Fitting a nanobody to an acidic, helical surface

A helical surface rich in aspartate, glutamate and glutamine poses an awkward chemical problem. These side chains are comfortable in water, so a binder that covers them has to replace the hydrogen bonds they lose, while also fitting the nonpolar residues scattered among them. The site here is such a surface, on a DUF5082 family protein from Priestia, and the binder is a 125-residue nanobody.

Target sequence: MFDELLVKMLTNNVSHLEEEMALNNKKIMQLQSAHDEISLEQEELMNNANLVNNPQLSSESWAGKYATEFSENRSKLEHAFKEIGNNQVEKVLQTIETKITYLQNQNRSLGESISSVNNRINQLNIEKE

Starting nanobody: QVQLVESGGGLVQAGGSLRLACIASGRTSIIRIAAWFRQAPGKEREFVAAIYRIGGNTYYGESVKGRFTISRDNAKNTVYLQMNRLKPEDTAVYFCAARRFALGPLGEPENYDFWGQGTQVTVSS

Modelled complex:
């Protein structure tokens, strides 16, 4: 009777731990989906940065000052796109990677706790004999 | 879901060259690093080379540096391994691998999410 209550309490504890793992897995799936979409956006951003130089202009074909300023402005725009894609978006992606790794490690720890509690339940059931 | 298929393996004499190809299909936009690994009989998988999708940086295992070149053709979703000055110790099954994450060591097979079935390369004396 007392052992049956203890087994019931431990079984409920396992169910709670399993629910925590399921919630973490849902968060991992959502983060992975966001990571996949942002990776696609990063590639598109870098491809668009390369297109900024089309059409090409020759400084010999334009009146000096305005051609020089236009070329400088295009170069600045290209660098800004590459800075966003290579640095700012990359930092977001790596932050997501770190969060996924943290949740996976947390689930590994929860799995070890579930195994420990199940072993204790098994021991109690053997002792009833 | 990403599928990887290798080709270009075969038998070659020492000093010769081979070019391996890895064709990716499916959701290839999620791949941020592609790599080649190899496994000789009775040994663990060894890192050969990797290429980043953004920036195109390349990295090589010490035993192949200077002889092998990894490259990518974005239009064909294909990654190549050009293997020059082949030696008998290069004999192995070569695997194409790909991963979503940029973080983590390049040389650890557990960091790769997708794998090909492998292609045999045999270098005779």
């Amino acid at each position: 009777m007392f052992d049956e209550l203890l087994v019931k309490m431990l079984t409920n504890n396992v169910s709670h731990l399993e629910e925590e793992m399921a919630l973490n897995n849902k968060k991992i799936m959502q983060l992975q989906s966001a990571h996949d979409e942002i990776s696609l956006e990063q590639e598109e951003l870098m491809n668009n940065a390369n297109l900024v130089n089309n059409p090409q202009l020759s400084s010999e074909s334009w009146a000096g000052k305005y051609a020089t300023e236009f070329s400088e402005n295009r170069s600045k725009l290209e660098h800004a796109f590459k800075e966003i894609g290579n640095n700012q978006v990359e930092k977001v992606l790596q932050t997501i990677e770190t969060k996924i790794t943290y949740l996976q490690n947390q689930n590994r720890s929860l799995g070890e706790s579930i195994s420990s509690v199940n072993n204790r339940i098994n021991q109690l059931n053997i002792e009833k004999e | 879901q990403v599928q990887l298929v290798e080709s270009g393996g075969g038998l070659v004499q020492a000093g010769g060259s081979l070019r391996l190809a890895c064709i990716a299909s499916g959701r290839t936009s999620i791949i941020r690093i592609a790599a080649w690994f190899r496994q000789a009989p009775g040994k663990e998988r060894e890192f050969v080379a990797a290429i980043y999708r953004i920036g195109g940086n390349t990295y090589y295992g010490e035993s192949v540096k200077g002889r092998f070149t990894i490259s990518r053709d974005n239009a064909k979703n294909t990654v190549y391994l050009q293997m020059n000055r082949l030696k008998p110790e290069d004999t192995a099954v070569y695997f194409c691998a790909a991963r979503r994450f940029a973080l983590g060591p390049l040389g650890e097979p557990e960091n790769y999410d997708f794998w090909g079935q492998g292609t045999q390369v045999t270098v005779s004396s």

Every structure and binding outcome below is a computational prediction, and none comes from an assay. Residues are numbered sequentially along each chain, not by an antibody scheme. Each step makes one substitution in the nanobody and compares it with the baseline, the best design so far.

Is A102V predicted to compromise recognition of the target? Prediction: No, recognition improves. In the binder's third binding loop, CDR3, A102 hydrogen bonds through its backbone to the target's E97. Valine keeps that bond and adds packing against the target's Q94, probably covering surface that alanine is too short to reach. A102V joins the baseline.

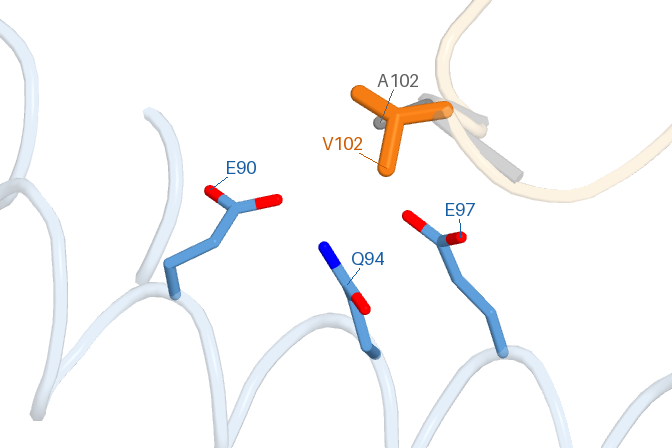
A102V, with the old side chain in gray, the new one in orange, and target residues E90, Q94 and E97 in blue. In every panel, a dashed line is a polar contact in that particular model; the text counts only contacts that most of the models share.

Is the F101V variant predicted to bind the target more strongly? Prediction: No, it appears to bind far more weakly. The ring of F101, in CDR3, rests against the target's H35, E97 and I100. With valine, the nanobody has no reliable modelled position on the target, which suggests that a small branched group cannot stand in for the broad ring. F101 stays.

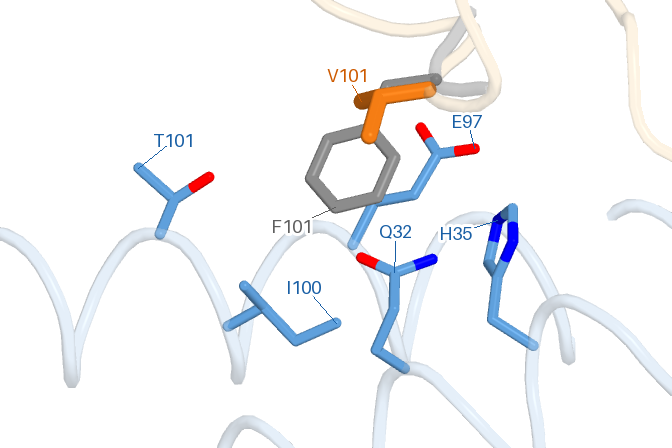
F101V laid onto the baseline pose, near target residues H35, E97 and I100.

Is S29G expected to help or hurt? Prediction: It helps. S29, in CDR1, lies against the target's L40, whereas glycine makes a backbone hydrogen bond to the target's S39. Elsewhere, the binder's I30 now meets L40, its R53 hydrogen bonds to S39, and its R100 settles against the target's D36. Removing the side chain may let the loop sit closer to the helix. The baseline now carries S29G and A102V.

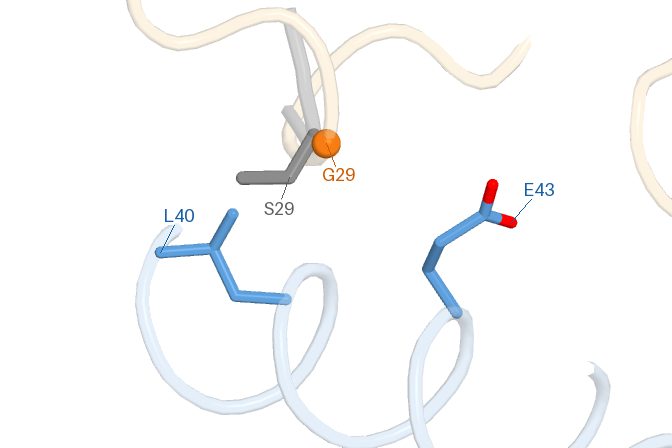
S29G beside target residues L40 and E43.

In predicted binding, is I33V an improvement or a regression? Prediction: Neither; it performs on par with the baseline. Neither isoleucine nor valine at this CDR1 position touches the target consistently. The binder's L103 loses its packing against the target's E97, at no evident cost. The baseline keeps I33.

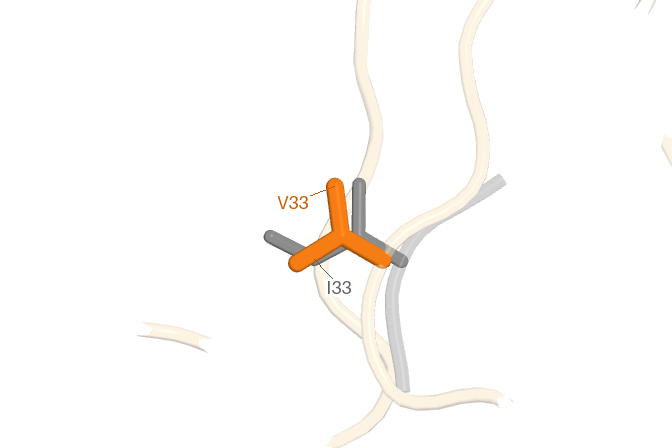
I33V, with no target residue close enough to be drawn.

Does V102Y leave modelled binding better or worse than the baseline? Prediction: Worse. Tyrosine keeps the backbone bond to the target's E97, hydrogen bonds to its Q42, and spreads over its E90, L93 and Q94. Meanwhile, the binder's R32 gives up E90 and L93 in favor of the target's S39, and the binder's G29 loses its bond to S39. The large ring may be gaining its contacts by crowding its neighbors. Valine is retained.

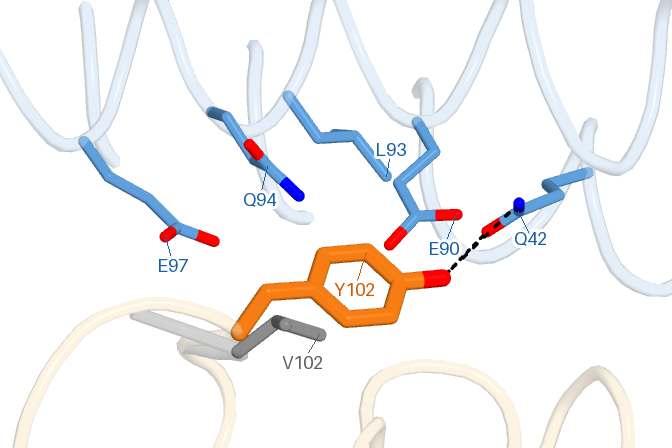
V102Y among target residues Q42, E90, L93, Q94 and E97.

Does F101N favor or disfavor predicted binding? Prediction: It strongly disfavors binding. Asparagine puts a small polar amide where the ring meets the target's H35, E97 and I100, and no convincing arrangement of the complex emerges. As with valine, the loss of a wide nonpolar face is a likely cause. The substitution is dropped.

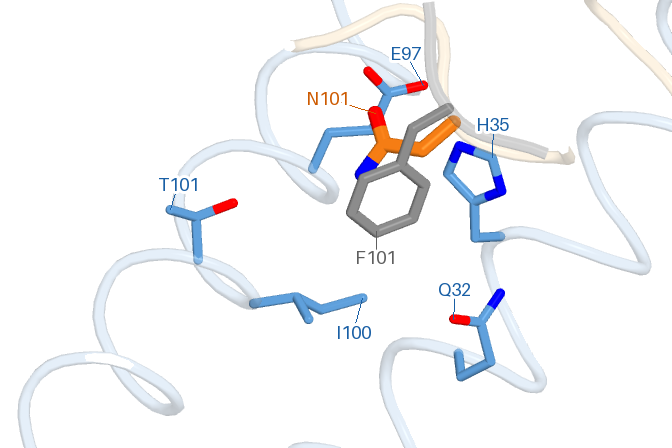
F101N laid onto the baseline pose, near target residues H35, E97 and I100.

Is G29F expected to compromise recognition of the target? Prediction: Yes, severely. In the baseline, the binder's G29 comes close enough to bond its backbone to the target's S39. With phenylalanine, the nanobody cannot be placed with confidence, plausibly because this close approach leaves no room for a ring. Glycine remains.

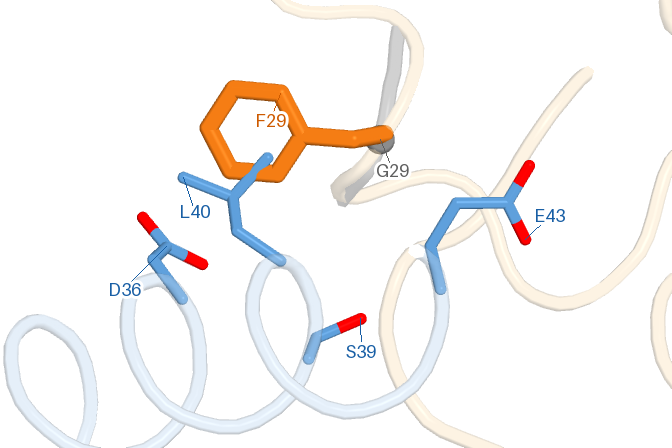
G29F laid onto the baseline pose, near target residues D36, S39, L40 and E43.

Is the L103F variant predicted to bind more strongly? Prediction: No, it appears to bind more weakly. L103, in CDR3, lies against the target's Q94 and E97 and makes a backbone hydrogen bond to E97. Phenylalanine preserves the E97 contacts but trades Q94 for the target's T101, and the binder's R27 loses a salt bridge to the target's E37. The flat ring may suit this spot less well than the branched leucine, which stays.

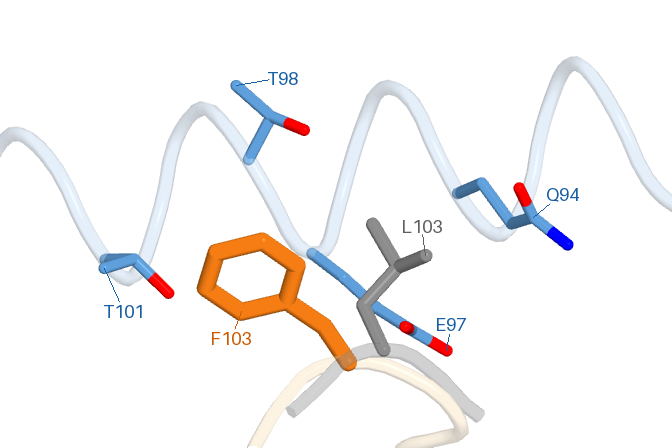
L103F beside target residues Q94, E97, T98 and T101.

Is V102I expected to help or hurt? Prediction: Neither. Isoleucine keeps the backbone bond to the target's E97 and touches its E90, L93 and Q94. As with tyrosine, the binder's R32 exchanges E90 and L93 for the target's S39, and the binder's G29 loses its bond there. Since that rearrangement carries no net penalty here, it cannot by itself explain the tyrosine result, and the ring's size or polarity probably matters too. The baseline keeps valine.

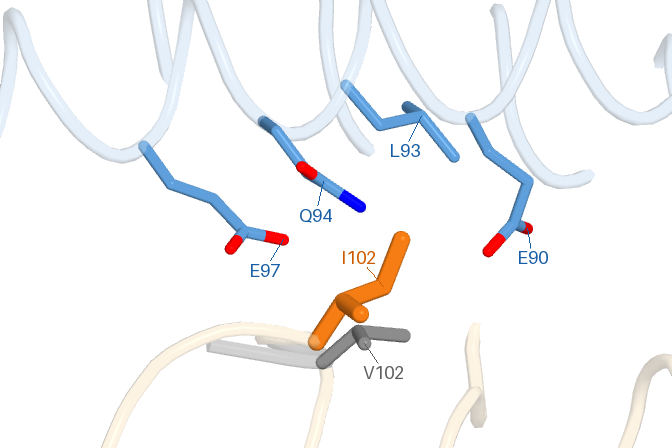
V102I among target residues E90, L93, Q94 and E97.

In computed binding, is I30P an improvement or a regression? Prediction: A large regression. I30, in CDR1, sits against the target's D36 and L40, while proline reaches only D36. The binder's G29 and R53 also lose their hydrogen bonds to the target's S39. Proline restricts the backbone and lacks an amide hydrogen, so it may reshape the loop as well as shrink the contact. It is not carried forward.

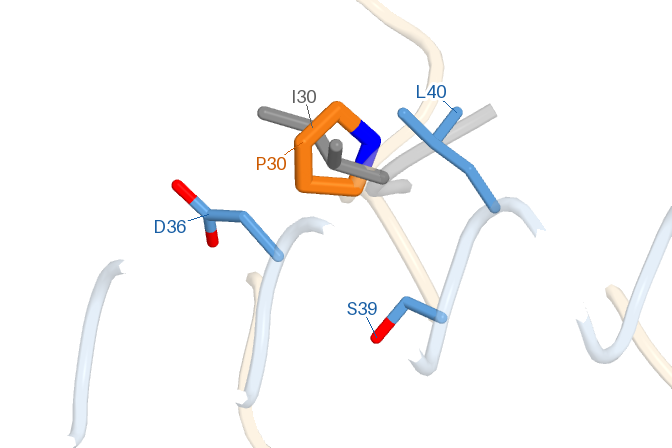
I30P beside target residues D36, S39 and L40.

Does R27M leave predicted binding better or worse? Prediction: Neither; binding looks about equal. R27, in CDR1, forms salt bridges with the target's D36 and E37, and methionine only grazes the target's L40. Salt bridges exposed to water often contribute little, because their charges are already well solvated when apart, and that may be the case here. R27 stays in the baseline.

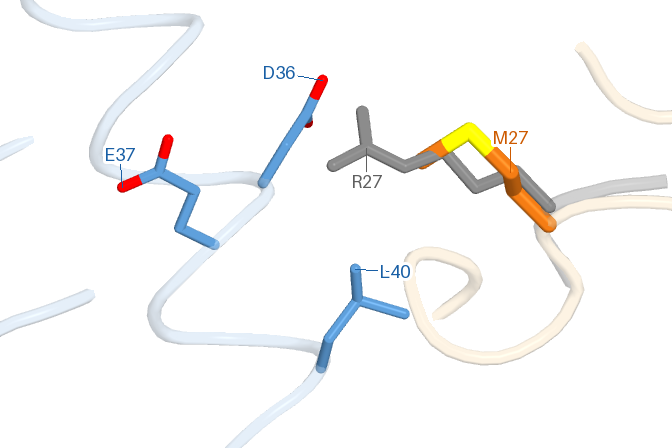
R27M near target residues D36, E37 and L40.

Does G29D favor or disfavor modelled binding? Prediction: It disfavors binding. Aspartate leans on the target's L40 in place of glycine's backbone bond to the target's S39. The binder's I30 loses its own contact with L40, and its R27 loses the salt bridge to the target's D36. A side chain here probably holds the loop away, and a negative charge may be unwelcome on so acidic a helix. Glycine is kept.

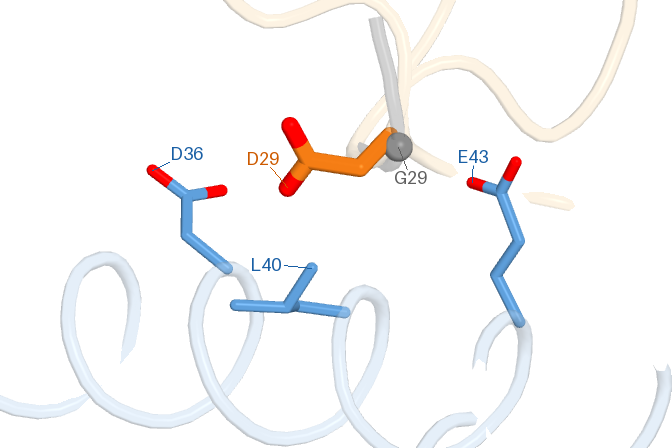
G29D near target residues D36, L40 and E43.

Is R100Y predicted to compromise recognition? Prediction: Yes, badly. R100, in CDR3, lies along the target's Q32 and D36 and pairs its charge with D36. Tyrosine merely brushes the target's Q32, H35 and E97, and the binder's G29 and R53 each lose hydrogen bonding to the target's S39. A rigid, neutral ring seems to replace neither the charge nor the fit of arginine. The baseline is unchanged.

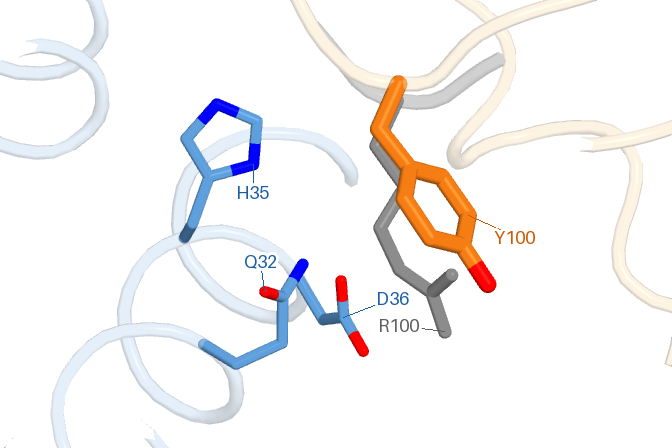
R100Y beside target residues Q32, H35 and D36.

Is the F101Y variant predicted to bind more strongly? Prediction: No, it appears to bind far more weakly. Tyrosine retains the ring's contacts with the target's H35, E97 and I100 and adds a hydrogen bond to its Q32, while the binder's R100 stops packing against the target's D36. These changes do not account for so large a drop, though the hydroxyl may be costly to accommodate. Phenylalanine stays.

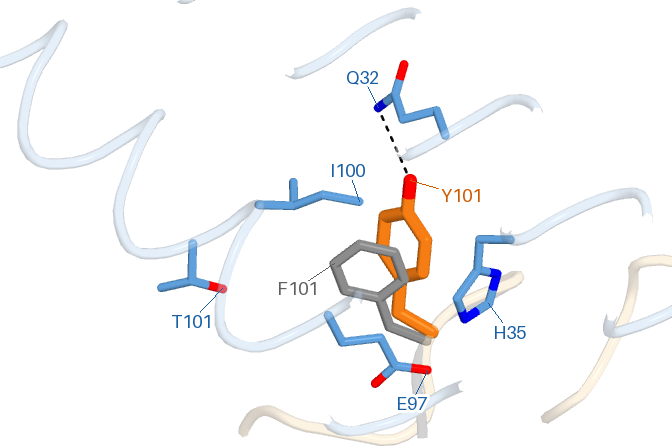
F101Y among target residues Q32, H35, E97, I100 and T101.

Is R100N expected to help or hurt? Prediction: It hurts. Asparagine hydrogen bonds to the target's Q32 and H35 but gives up arginine's packing and its salt bridge with the target's D36. The new bonds may be why the penalty is milder than with tyrosine. Both results point to the value of a long, positive side chain, and R100 is retained.

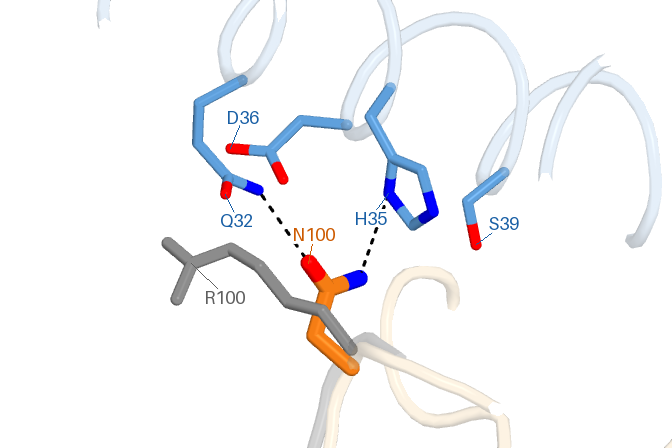
R100N beside target residues Q32, H35, D36 and S39.

In predicted binding, is R32G an improvement or a regression? Prediction: A large regression. The binder's R32, in CDR1, links separate helical stretches of the target, hydrogen bonding to H35 while resting on L93 and forming salt bridges with E90 and E97. Glycine has no side chain to do this work, and the variant finds no dependable placement. The arginine, apparently an anchor, stays.

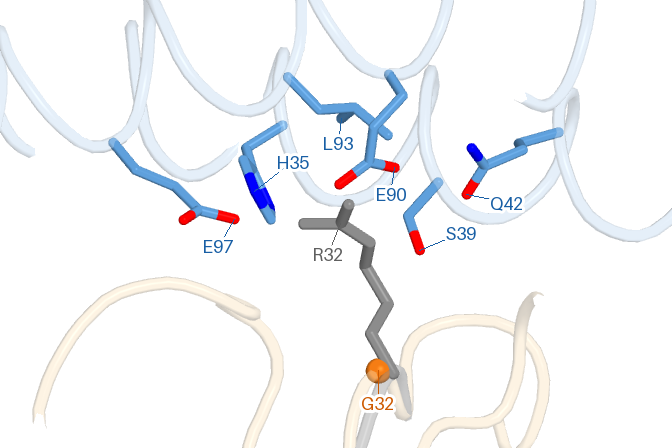
R32G laid onto the baseline pose, near target residues H35, E90, L93 and E97.

Does I30V leave computed binding better or worse? Prediction: Neither; the two look about equal. Valine touches the target's D36 and L40 just as isoleucine does. Taken with the proline result, this suggests that a branched nonpolar residue on an ordinary backbone is enough, and that isoleucine's extra carbon adds little. The baseline keeps I30.

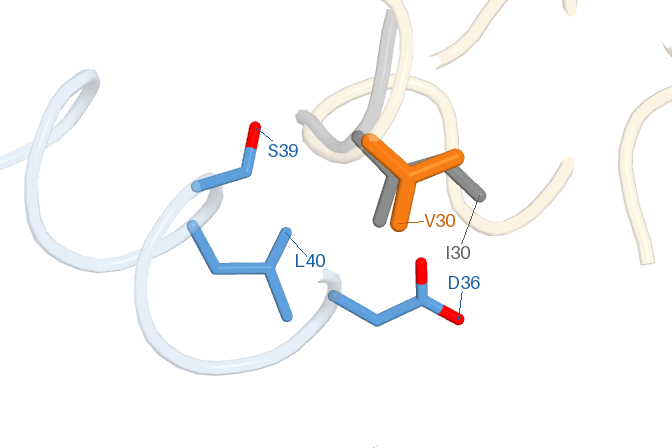
I30V beside target residues D36, S39 and L40.

Does R53P favor or disfavor predicted binding? Prediction: It disfavors binding. R53, in CDR2, hydrogen bonds to the target's S39 and Q42 and lies against its E43 in a salt bridge. Proline makes no lasting contact. The binder's G29 also loses its bond to S39, and its I54 parts from the target's N86. Lost polar contacts and a stiffer loop could both contribute, and the substitution is set aside.

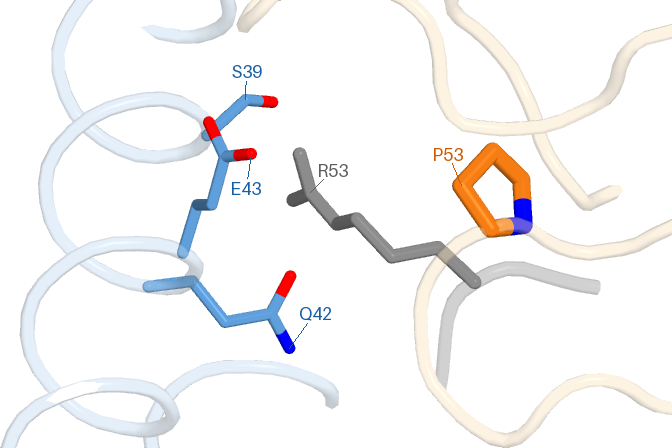
R53P near target residues S39, Q42 and E43.

The best design overall is the starting nanobody with S29G and A102V. It is predicted to bind far better than the start, with moderate confidence in the modelled interface.

Final nanobody: QVQLVESGGGLVQAGGSLRLACIASGRTGIIRIAAWFRQAPGKEREFVAAIYRIGGNTYYGESVKGRFTISRDNAKNTVYLQMNRLKPEDTAVYFCAARRFVLGPLGEPENYDFWGQGTQVTVSS

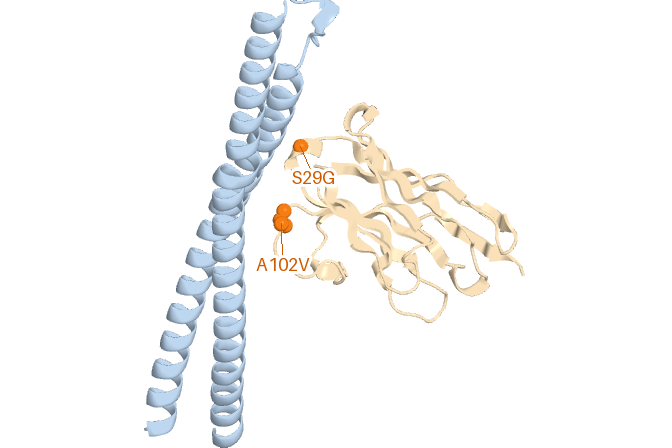
The final complex, with the target in pale blue, the binder in pale orange, and the changes from the start, S29G and A102V, as orange spheres.

Against this target, the predictions favor well-placed arginines: binder R32 against the target's H35, E90 and E97, binder R100 against its D36, and binder R53 against its S39, Q42 and E43. Not every salt bridge counts equally, since the binder's R27 can become methionine with little predicted change. At binder position 101 they favor phenylalanine, resting on the target's H35, E97 and I100, and even tyrosine is a poor substitute.

Around these anchors, the predictions favor side chains sized to fit: on the binder, glycine at 29, isoleucine or valine at 30 and 102, and leucine at 103, with the backbone at 102 and 103 bonded to the target's E97. They argue against aromatic rings at binder positions 29, 100, 102 and 103, aspartate at 29, and proline at 30 or 53. Extra contacts alone do not make a better design here, so each new one has to be weighed against what the neighboring residues give up.